The starting design was a helical minibinder of 63 residues, set against a Mucilaginibacter protein annotated as "Pathogenicity locus". All structures and outcomes described here were computed, not measured in an assay.

Target sequence: MKKAINLELTAAEKLLLKSKKILIKDLPRYAIDELIAILNPASMRAKTLNALFEFQSVPSIGVKFAHDLMLLGYYNLAALKDKSGPELLDKYEQKTGAWTDPCVEDQFWLVVHYVNNPHSAKQWWHFTPDRKLFREKHGYPPTRPVKAWHLNYTGRAASSR

Starting design: MSRLKRLLVLLIKKNPESLEEFAHYYDTALDEVGKVSEATLDSAILGFLNRHPDLFDEIEAEE

The two are predicted to dock like this:
Amino acid sequence: MKKAINLELTAAEKLLLKSKKILIKDLPRYAIDELIAILNPASMRAKTLNALFEFQSVPSIGVKFAHDLMLLGYYNLAALKDKSGPELLDKYEQKTGAWTDPCVEDQFWLVVHYVNNPHSAKQWWHFTPDRKLFREKHGYPPTRPVKAWHLNYTGRAASSR
Amino acid sequence: MSRLKRLLVLLIKKNPESLEEFAHYYDTALDEVGKVSEATLDSAILGFLNRHPDLFDEIEAEE
């Protein structure tokens, strides 16, 4: 692994690194706290950089999902210790107001697992069977946003042509 | 549609590990659509690319 971490560095941050003769290709050699010290960002940007680094360190977790966790107010893995994948997906759907692809829930299952099992190499799709069993048995909250493009699909085929 | 398939192929060639991940997006799309179809494949490709915006931008720039 091989996995690149996308810190979403701003143009100003890239210029600062260049001014200190730090090449972008060499960033993986730095600990995140070293990079934050070098960049000396405002407090919220520091939290965001740490979150981007920490969440993307989990196998199969990318920059988009790191932002999903930040949307929920989480900026480090330790904050997820007592959470569950289904709980987090339900909170996410209430926050966004939108039906969410089940693959996203599997990623919530993975990050909770990873907090409790550091150095795990499991990928999010290894949690698909557990998620399917859970949702088959327990379902979703009655307030779950509906999948709008599928509303005419239940019980009727969409017209072809 | 052929553009989406082309983008997927380029992504898989550049990141062979992504094929396994894509297969899981495909399985999810198949569950949702209920049949093997162009719609299932398109849904899977869009779902996968939407969750990898930086990879999508990289492939688009190389086109």
């Amino acid at each position: 692994m091989k996995k690149a971490i996308n810190l979403e560095l701003t143009a100003a941050e890239k210029l600062l690194l260049k001014s200190k003769k730090i090449l972008i290709k060499d960033l993986p050699r730095y600990a995140i706290d070293e990079l934050i010290a070098i960049l000396n960002p405002a407090s919220m940007r520091a939290k965001t950089l740490n979150a981007l680094f920490e969440f993307q360190s989990v196998p199969s977790i990318g920059v988009k999902f790191a932002h999903d966790l930040m949307l929920l107010g989480y900026y480090n893995l330790a904050a997820l210790k007592d959470k569950s994948g289904p709980e987090l997906l339900d909170k996410y759907e209430q926050k966004t107001g939108a039906w969410t692809d089940p693959c996203v829930e599997d990623q919530f299952w993975l990050v909770v697992h990873y907090v409790n099992n550091p150095h795990s190499a499991k990928q999010w799709w290894h949690f698909t069977p557990d998620r399917k069993l859970f949702r088959e048995k327990h379902g979703y909250p009655p307030t779950r946003p509906v999948k709008a493009w599928h509303l005419n699909y239940t019980g009727r085929a969409a017209s072809s042509r | 549609m052929s553009r989406l398939k082309r983008l997927l192929v380029l992504l898989i060639k550049k990141n062979p590990e992504s094929l396994e991940e894509f297969a899981h997006y495909y399985d999810t799309a198949l569950d949702e659509v209920g049949k093997v179809s162009e719609a299932t494949l398109d849904s899977a490709i869009l779902g996968f690319l939407n969750r990898h915006p930086d990879l999508f931008d990289e492939i688009e720039a190389e086109e």

The binder's second helix supplied most of the interface. Its E20, E21, H24 and Y25 gathered around the target's tryptophans W124 and W125, while T28 rested on target P102 and C103. Further along, binder D31 and E32 formed salt bridges with target K132 and K147, respectively. From the third helix, R51 and P53 lay against target K64.

The first design combined the binder mutations E17K and E21R. E17 had no lasting contact, whereas E21 lay against both target tryptophans and hydrogen-bonded to W124. The pair was predicted to be strongly unfavorable for binding. The binder could no longer be placed with confidence. Loss of the E21 contacts was a plausible cause, although the two charge reversals were not separated.

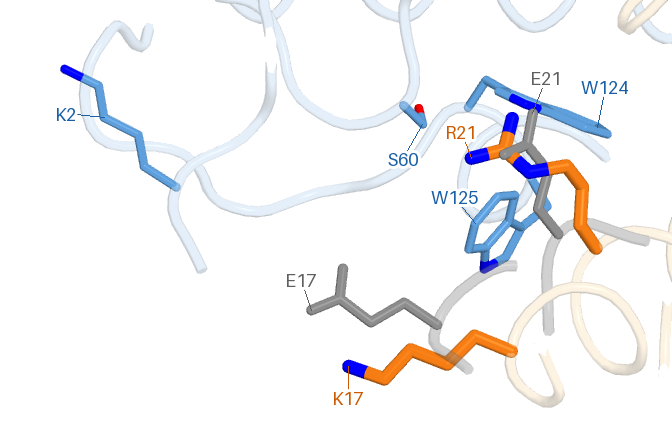
E21R and E17K with target K2, S60, W124 and W125, showing old side chains in gray, new ones in orange and target residues in blue. Dashes in these pictures mark polar contacts in a single prediction; some don't hold up in repeat predictions, and the text doesn't count them.

H24I, also made on the starting design, replaced a histidine that leaned on target W124 and W125. Predicted affinity fell sharply, and no reliable pose emerged. A flat imidazole ring probably suited the tryptophans better than a branched aliphatic side chain did.

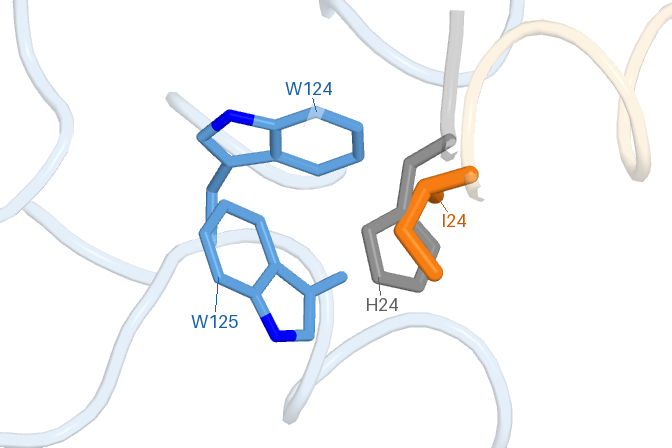
H24I beside target W124 and W125.

S43R changed a third-helix serine that had no regular partner on the target. On this prediction, the mutation would make binding much stronger, and it was carried forward. The arginine lay against target W149 and H150 and hydrogen-bonded to H150, suggesting that its length brought this loop within reach. Binder L46 also met target Y153 and binder R51 gained a hydrogen bond to target Q107, while binder E32 lost its salt bridge.

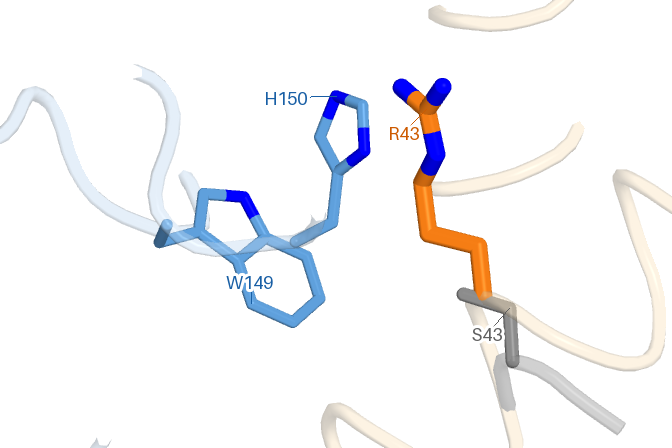
S43R with target W149 and H150.

The next design paired E17I, at a position free of steady contacts, with Y25W. Y25 had touched target D101, C103 and W124 and hydrogen-bonded to Q107. The mutant was expected to bind less avidly than the best design so far. I17 reached target W125, and W25 kept the tyrosine's packing, but target Q107 lost its hydrogen bonds to binder positions 25 and 51. The larger ring may have fitted poorly, though either mutation could have been responsible.

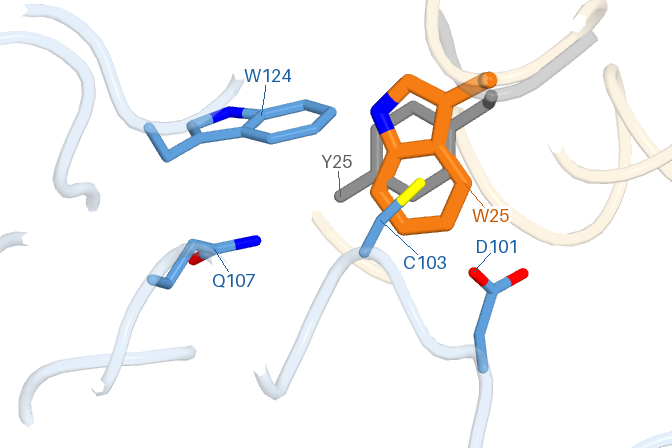
Y25W among target D101, C103, Q107 and W124.

R43T shortened the side chain that engaged target W149 and H150. According to the model, it likely diminished binding greatly. Threonine only grazed target W149 and L151, and the contacts that binder L46 and R51 had gained alongside the arginine disappeared. Like serine, threonine seemed too short to hold this loop.

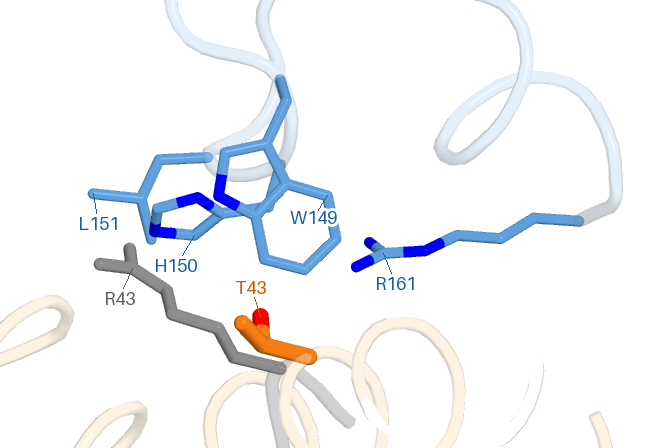
R43T with target W149, H150, L151 and R161.

L46V trimmed a third-helix leucine resting on target W149 and Y153. It was computed to be about neutral for binding, and leucine stayed. Valine kept only the Y153 contact, and binder R51 lost its hydrogen bond to target Q107. A smaller hydrophobic side chain apparently sufficed.

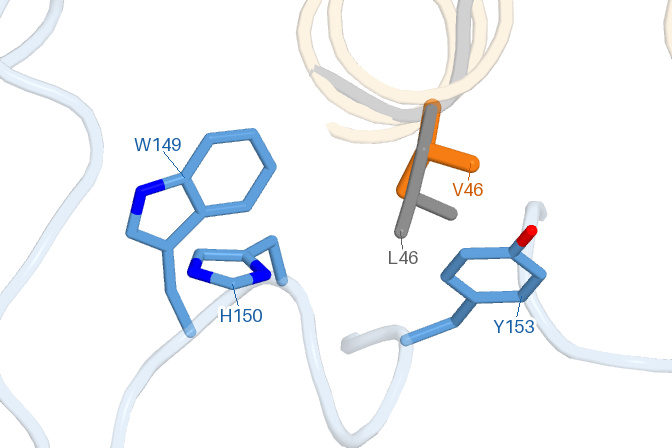
L46V beside target W149, H150 and Y153.

E21W put a large aromatic ring in place of the glutamate that touched both target tryptophans and hydrogen-bonded to W124. This severely weakened modelled affinity and left the binder without a dependable placement. Made alone, the mutation showed that position 21 was sensitive, perhaps because it needed a hydrogen-bond acceptor of the right reach.

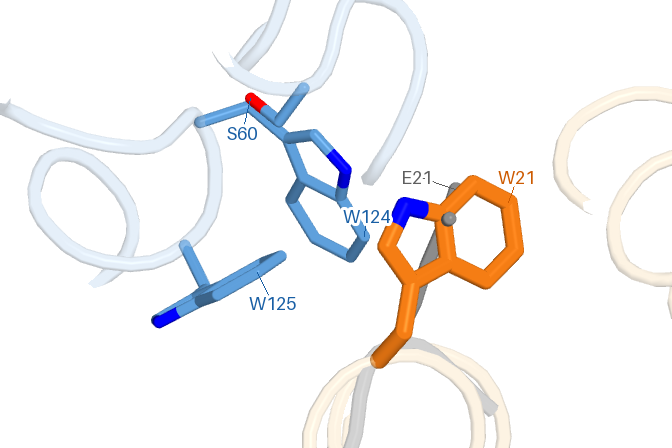
E21W with target S60, W124 and W125.

R51Q and P53R came together in the third helix. R51 had formed a salt bridge with target D68, touched V104 and hydrogen-bonded to Q107, but it also sat near the target's positively charged K64, on which binder P53 rested. By this prediction, binding would be much stronger, and both mutations joined S43R. Q51 kept the Q107 bond, R53 found no steady partner, and binder Y25 let go of target D101 and Q107. Relief of repulsion near K64 may have outweighed the lost salt bridge, but neither mutation could be credited alone.

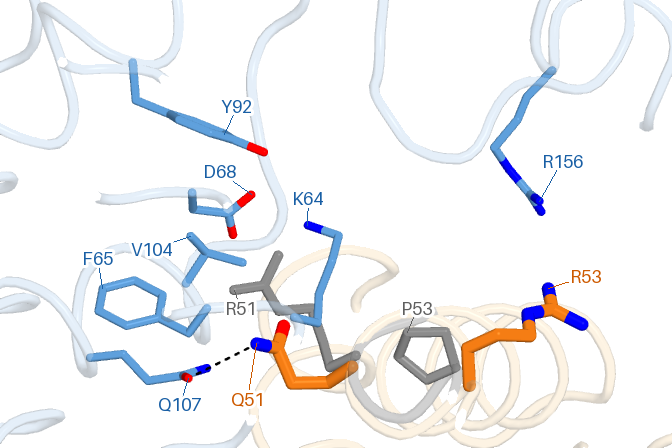
R51Q and P53R with nearby target residues, including K64, D68, V104 and Q107.

G47H added a side chain where a third-helix glycine had only brushed target D101 and W149. The mutant was predicted to bind less avidly than the best design so far. Histidine touched both residues and hydrogen-bonded to D101, and binder N50 gained contacts with them too. However, the binder shifted, drawing its T28 and E32 off target P102 and breaking the hydrogen bond from its R43 to target H150. Making room for the ring probably cost more than the new contacts returned.

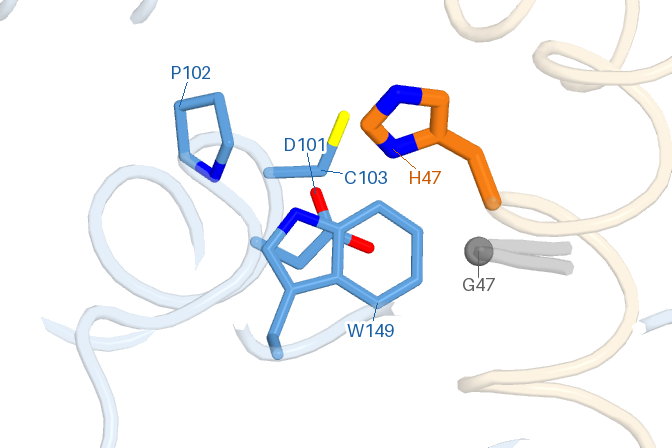
G47H with target D101, P102, C103 and W149.

E32R reversed the charge of a second-helix residue that now lay against target P102. The model suggested little effect on binding, and the mutation was not kept. Arginine settled on target W99 but approached the like charge of target R144, and binder Q51 lost its hydrogen bond. Gains and losses may have cancelled.

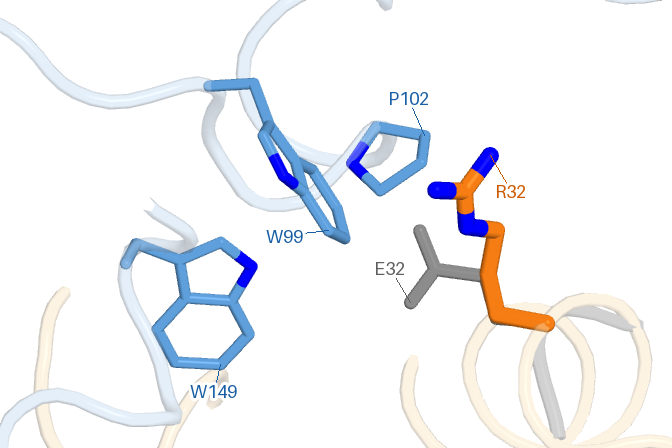
E32R with target W99, P102 and W149.

E21S and G47Y changed both the glutamate at the target's tryptophans and the glycine near target D101 and W149. Together they were predicted to be highly unfavorable for binding. Serine scarcely reached W124, while tyrosine pressed against target D101, P102 and W149. The binder again moved, and although its N50 bonded to D101, its R43 left target H150 and its L46 left W149. Lost reach at 21 and added bulk at 47 could both have contributed.

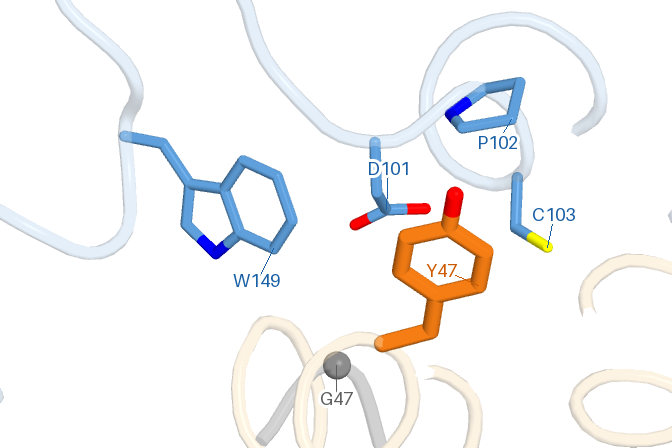
G47Y among target D101, P102, C103 and W149.

E20R and Y25R replaced a glutamate lying on target W125 and a tyrosine lying on target C103 and W124. The pair weakened predicted affinity. R25 kept the packing and added a salt bridge to target D101, but R20 made only glancing contact with W125. Meanwhile, W124 lost its hydrogen bond to binder E21 and its contact with binder H24. Disturbance around the tryptophans likely outweighed the new charge pair.

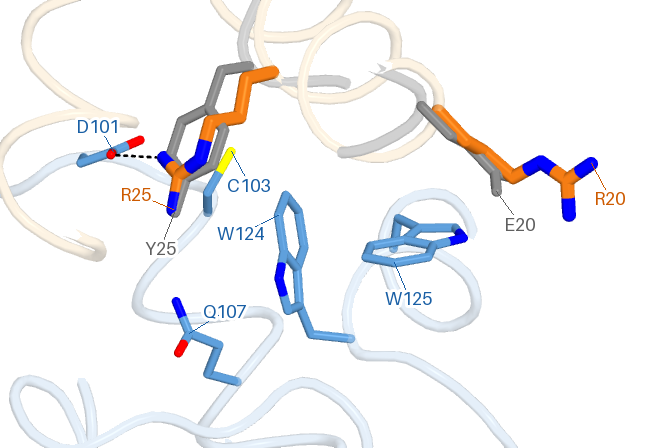
Y25R and E20R with target D101, C103, Q107, W124 and W125.

A61E altered an alanine near the binder's C terminus that had no persistent target contact. On this prediction, it would make binding weaker. The glutamate found no partner either, so the contacts did not explain the result.

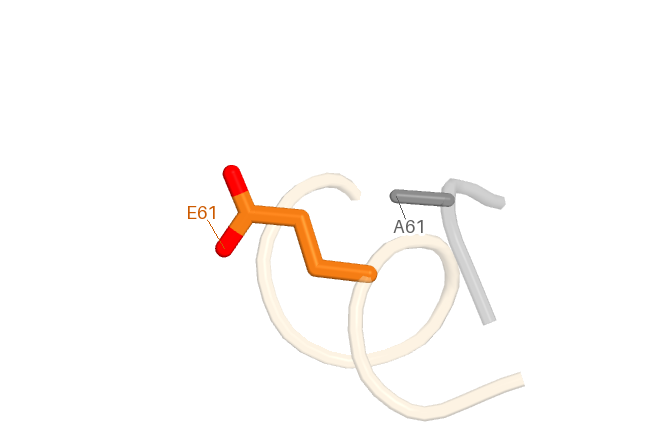
A61E, with the old binder laid onto the new pose and no target residue close enough to draw.

L49Y exchanged another third-helix residue that had no persistent target contact. The mutant was expected to bind more avidly than the best design so far, and it took that design's place. Tyrosine made no steady contact itself, but the pose shifted and binder L46 gained contact with target H150. The benefit was therefore probably indirect.

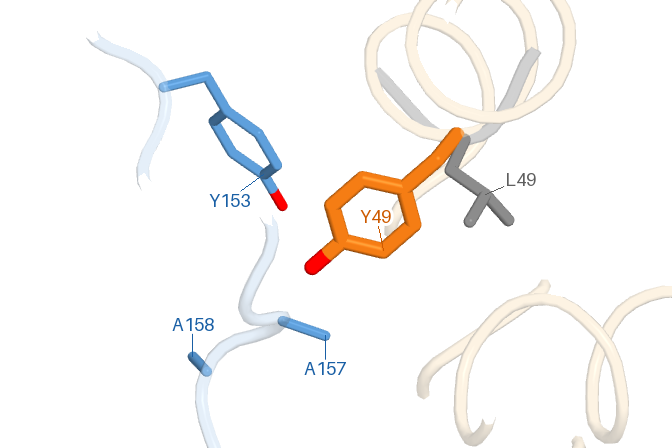
L49Y with target Y153, A157 and A158.

E60K reversed a charge near the end of the third helix, where the glutamate had no stable partner on the target. From what the model said, it likely had little effect on binding, and it was not adopted. Lysine likewise stayed unengaged.

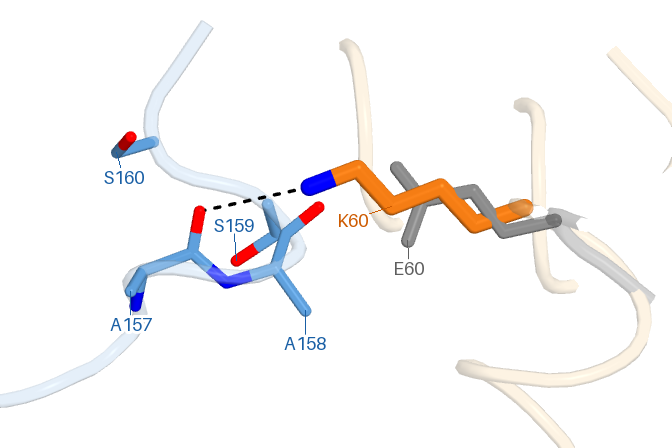
E60K with target A157, A158, S159 and S160.

N15S and Y25N changed a loop asparagine without regular contacts and the tyrosine on target C103 and W124. The combination was computed to be roughly neutral for binding and was left behind. S15 skimmed target M1, while N25 kept contact with W124 alone. An aromatic ring at 25 thus appeared dispensable, at least in this combination.

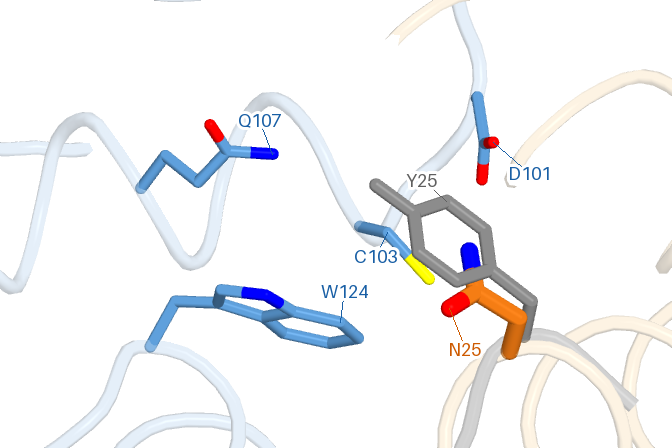
Y25N with target D101, C103, Q107 and W124.

L10R replaced a first-helix leucine that lay outside the interface. It left predicted affinity about where it was and was not retained. Arginine also made no steady contact, which probably explained the tolerance.

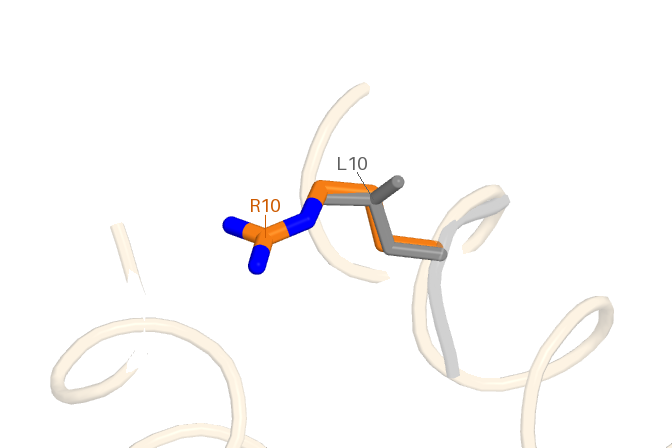
L10R, with no target residue near enough to draw.

S18G and D57E altered the second and third helices at positions with no consistent target contact. As modelled, binding would be much the same, and neither was kept. G18 brushed target M1, E57 remained free, and binder H52 gained a hydrogen bond to target K3. These contacts with the target's N terminus seemed to add little.

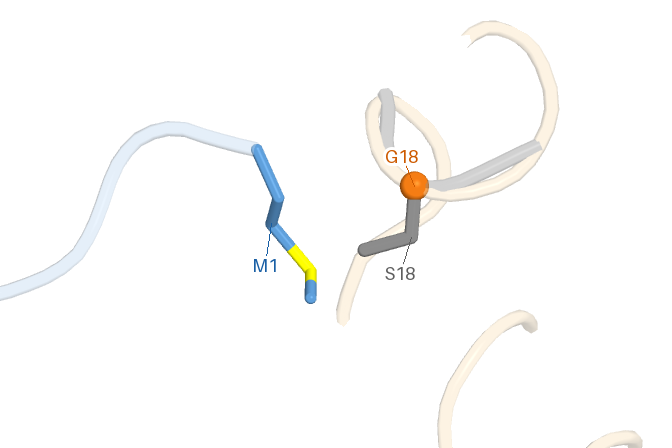
S18G beside target M1.

The best design overall carried S43R, L49Y, R51Q and P53R. Its interface was modelled with confidence, and it was predicted to bind far better than the starting design.

Final design: MSRLKRLLVLLIKKNPESLEEFAHYYDTALDEVGKVSEATLDRAILGFYNQHRDLFDEIEAEE

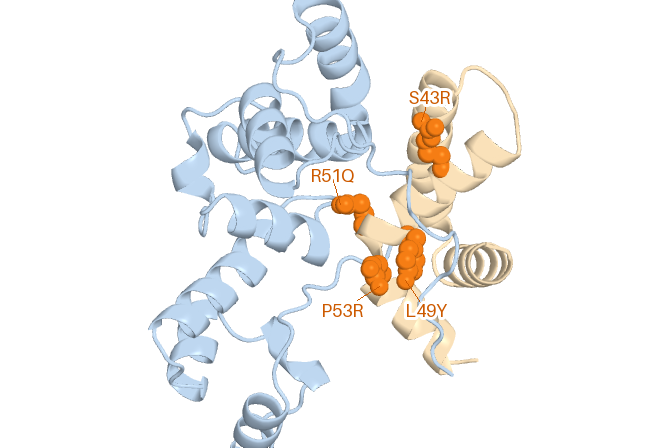
The final complex, with the target in pale blue, the binder in pale orange and the side chains that differ from the start as orange spheres.

The predictions favored a binder that held two aromatic patches on the target. At target W124 and W125, they favored a hydrogen-bonding glutamate at binder position 21 and a histidine at 24, with E20 and Y25 alongside. At the target loop bearing W149, H150 and Y153, they favored a long, hydrogen-bonding arginine at 43 and a hydrophobic leucine or valine at 46, apparently helped indirectly by tyrosine at 49. Binder T28 on target P102 and C103, and binder D31 paired with target K132, also belonged to the interface but were never varied. Near target K64, neutral glutamine at 51 was preferred in combination with arginine at 53.

The predictions argued against replacing binder E21, putting isoleucine at 24, shortening 43 or placing a bulky ring at 47, and, for no evident reason, against glutamate at 61. New contacts tended not to pay when they loosened the binder's hold on either aromatic patch.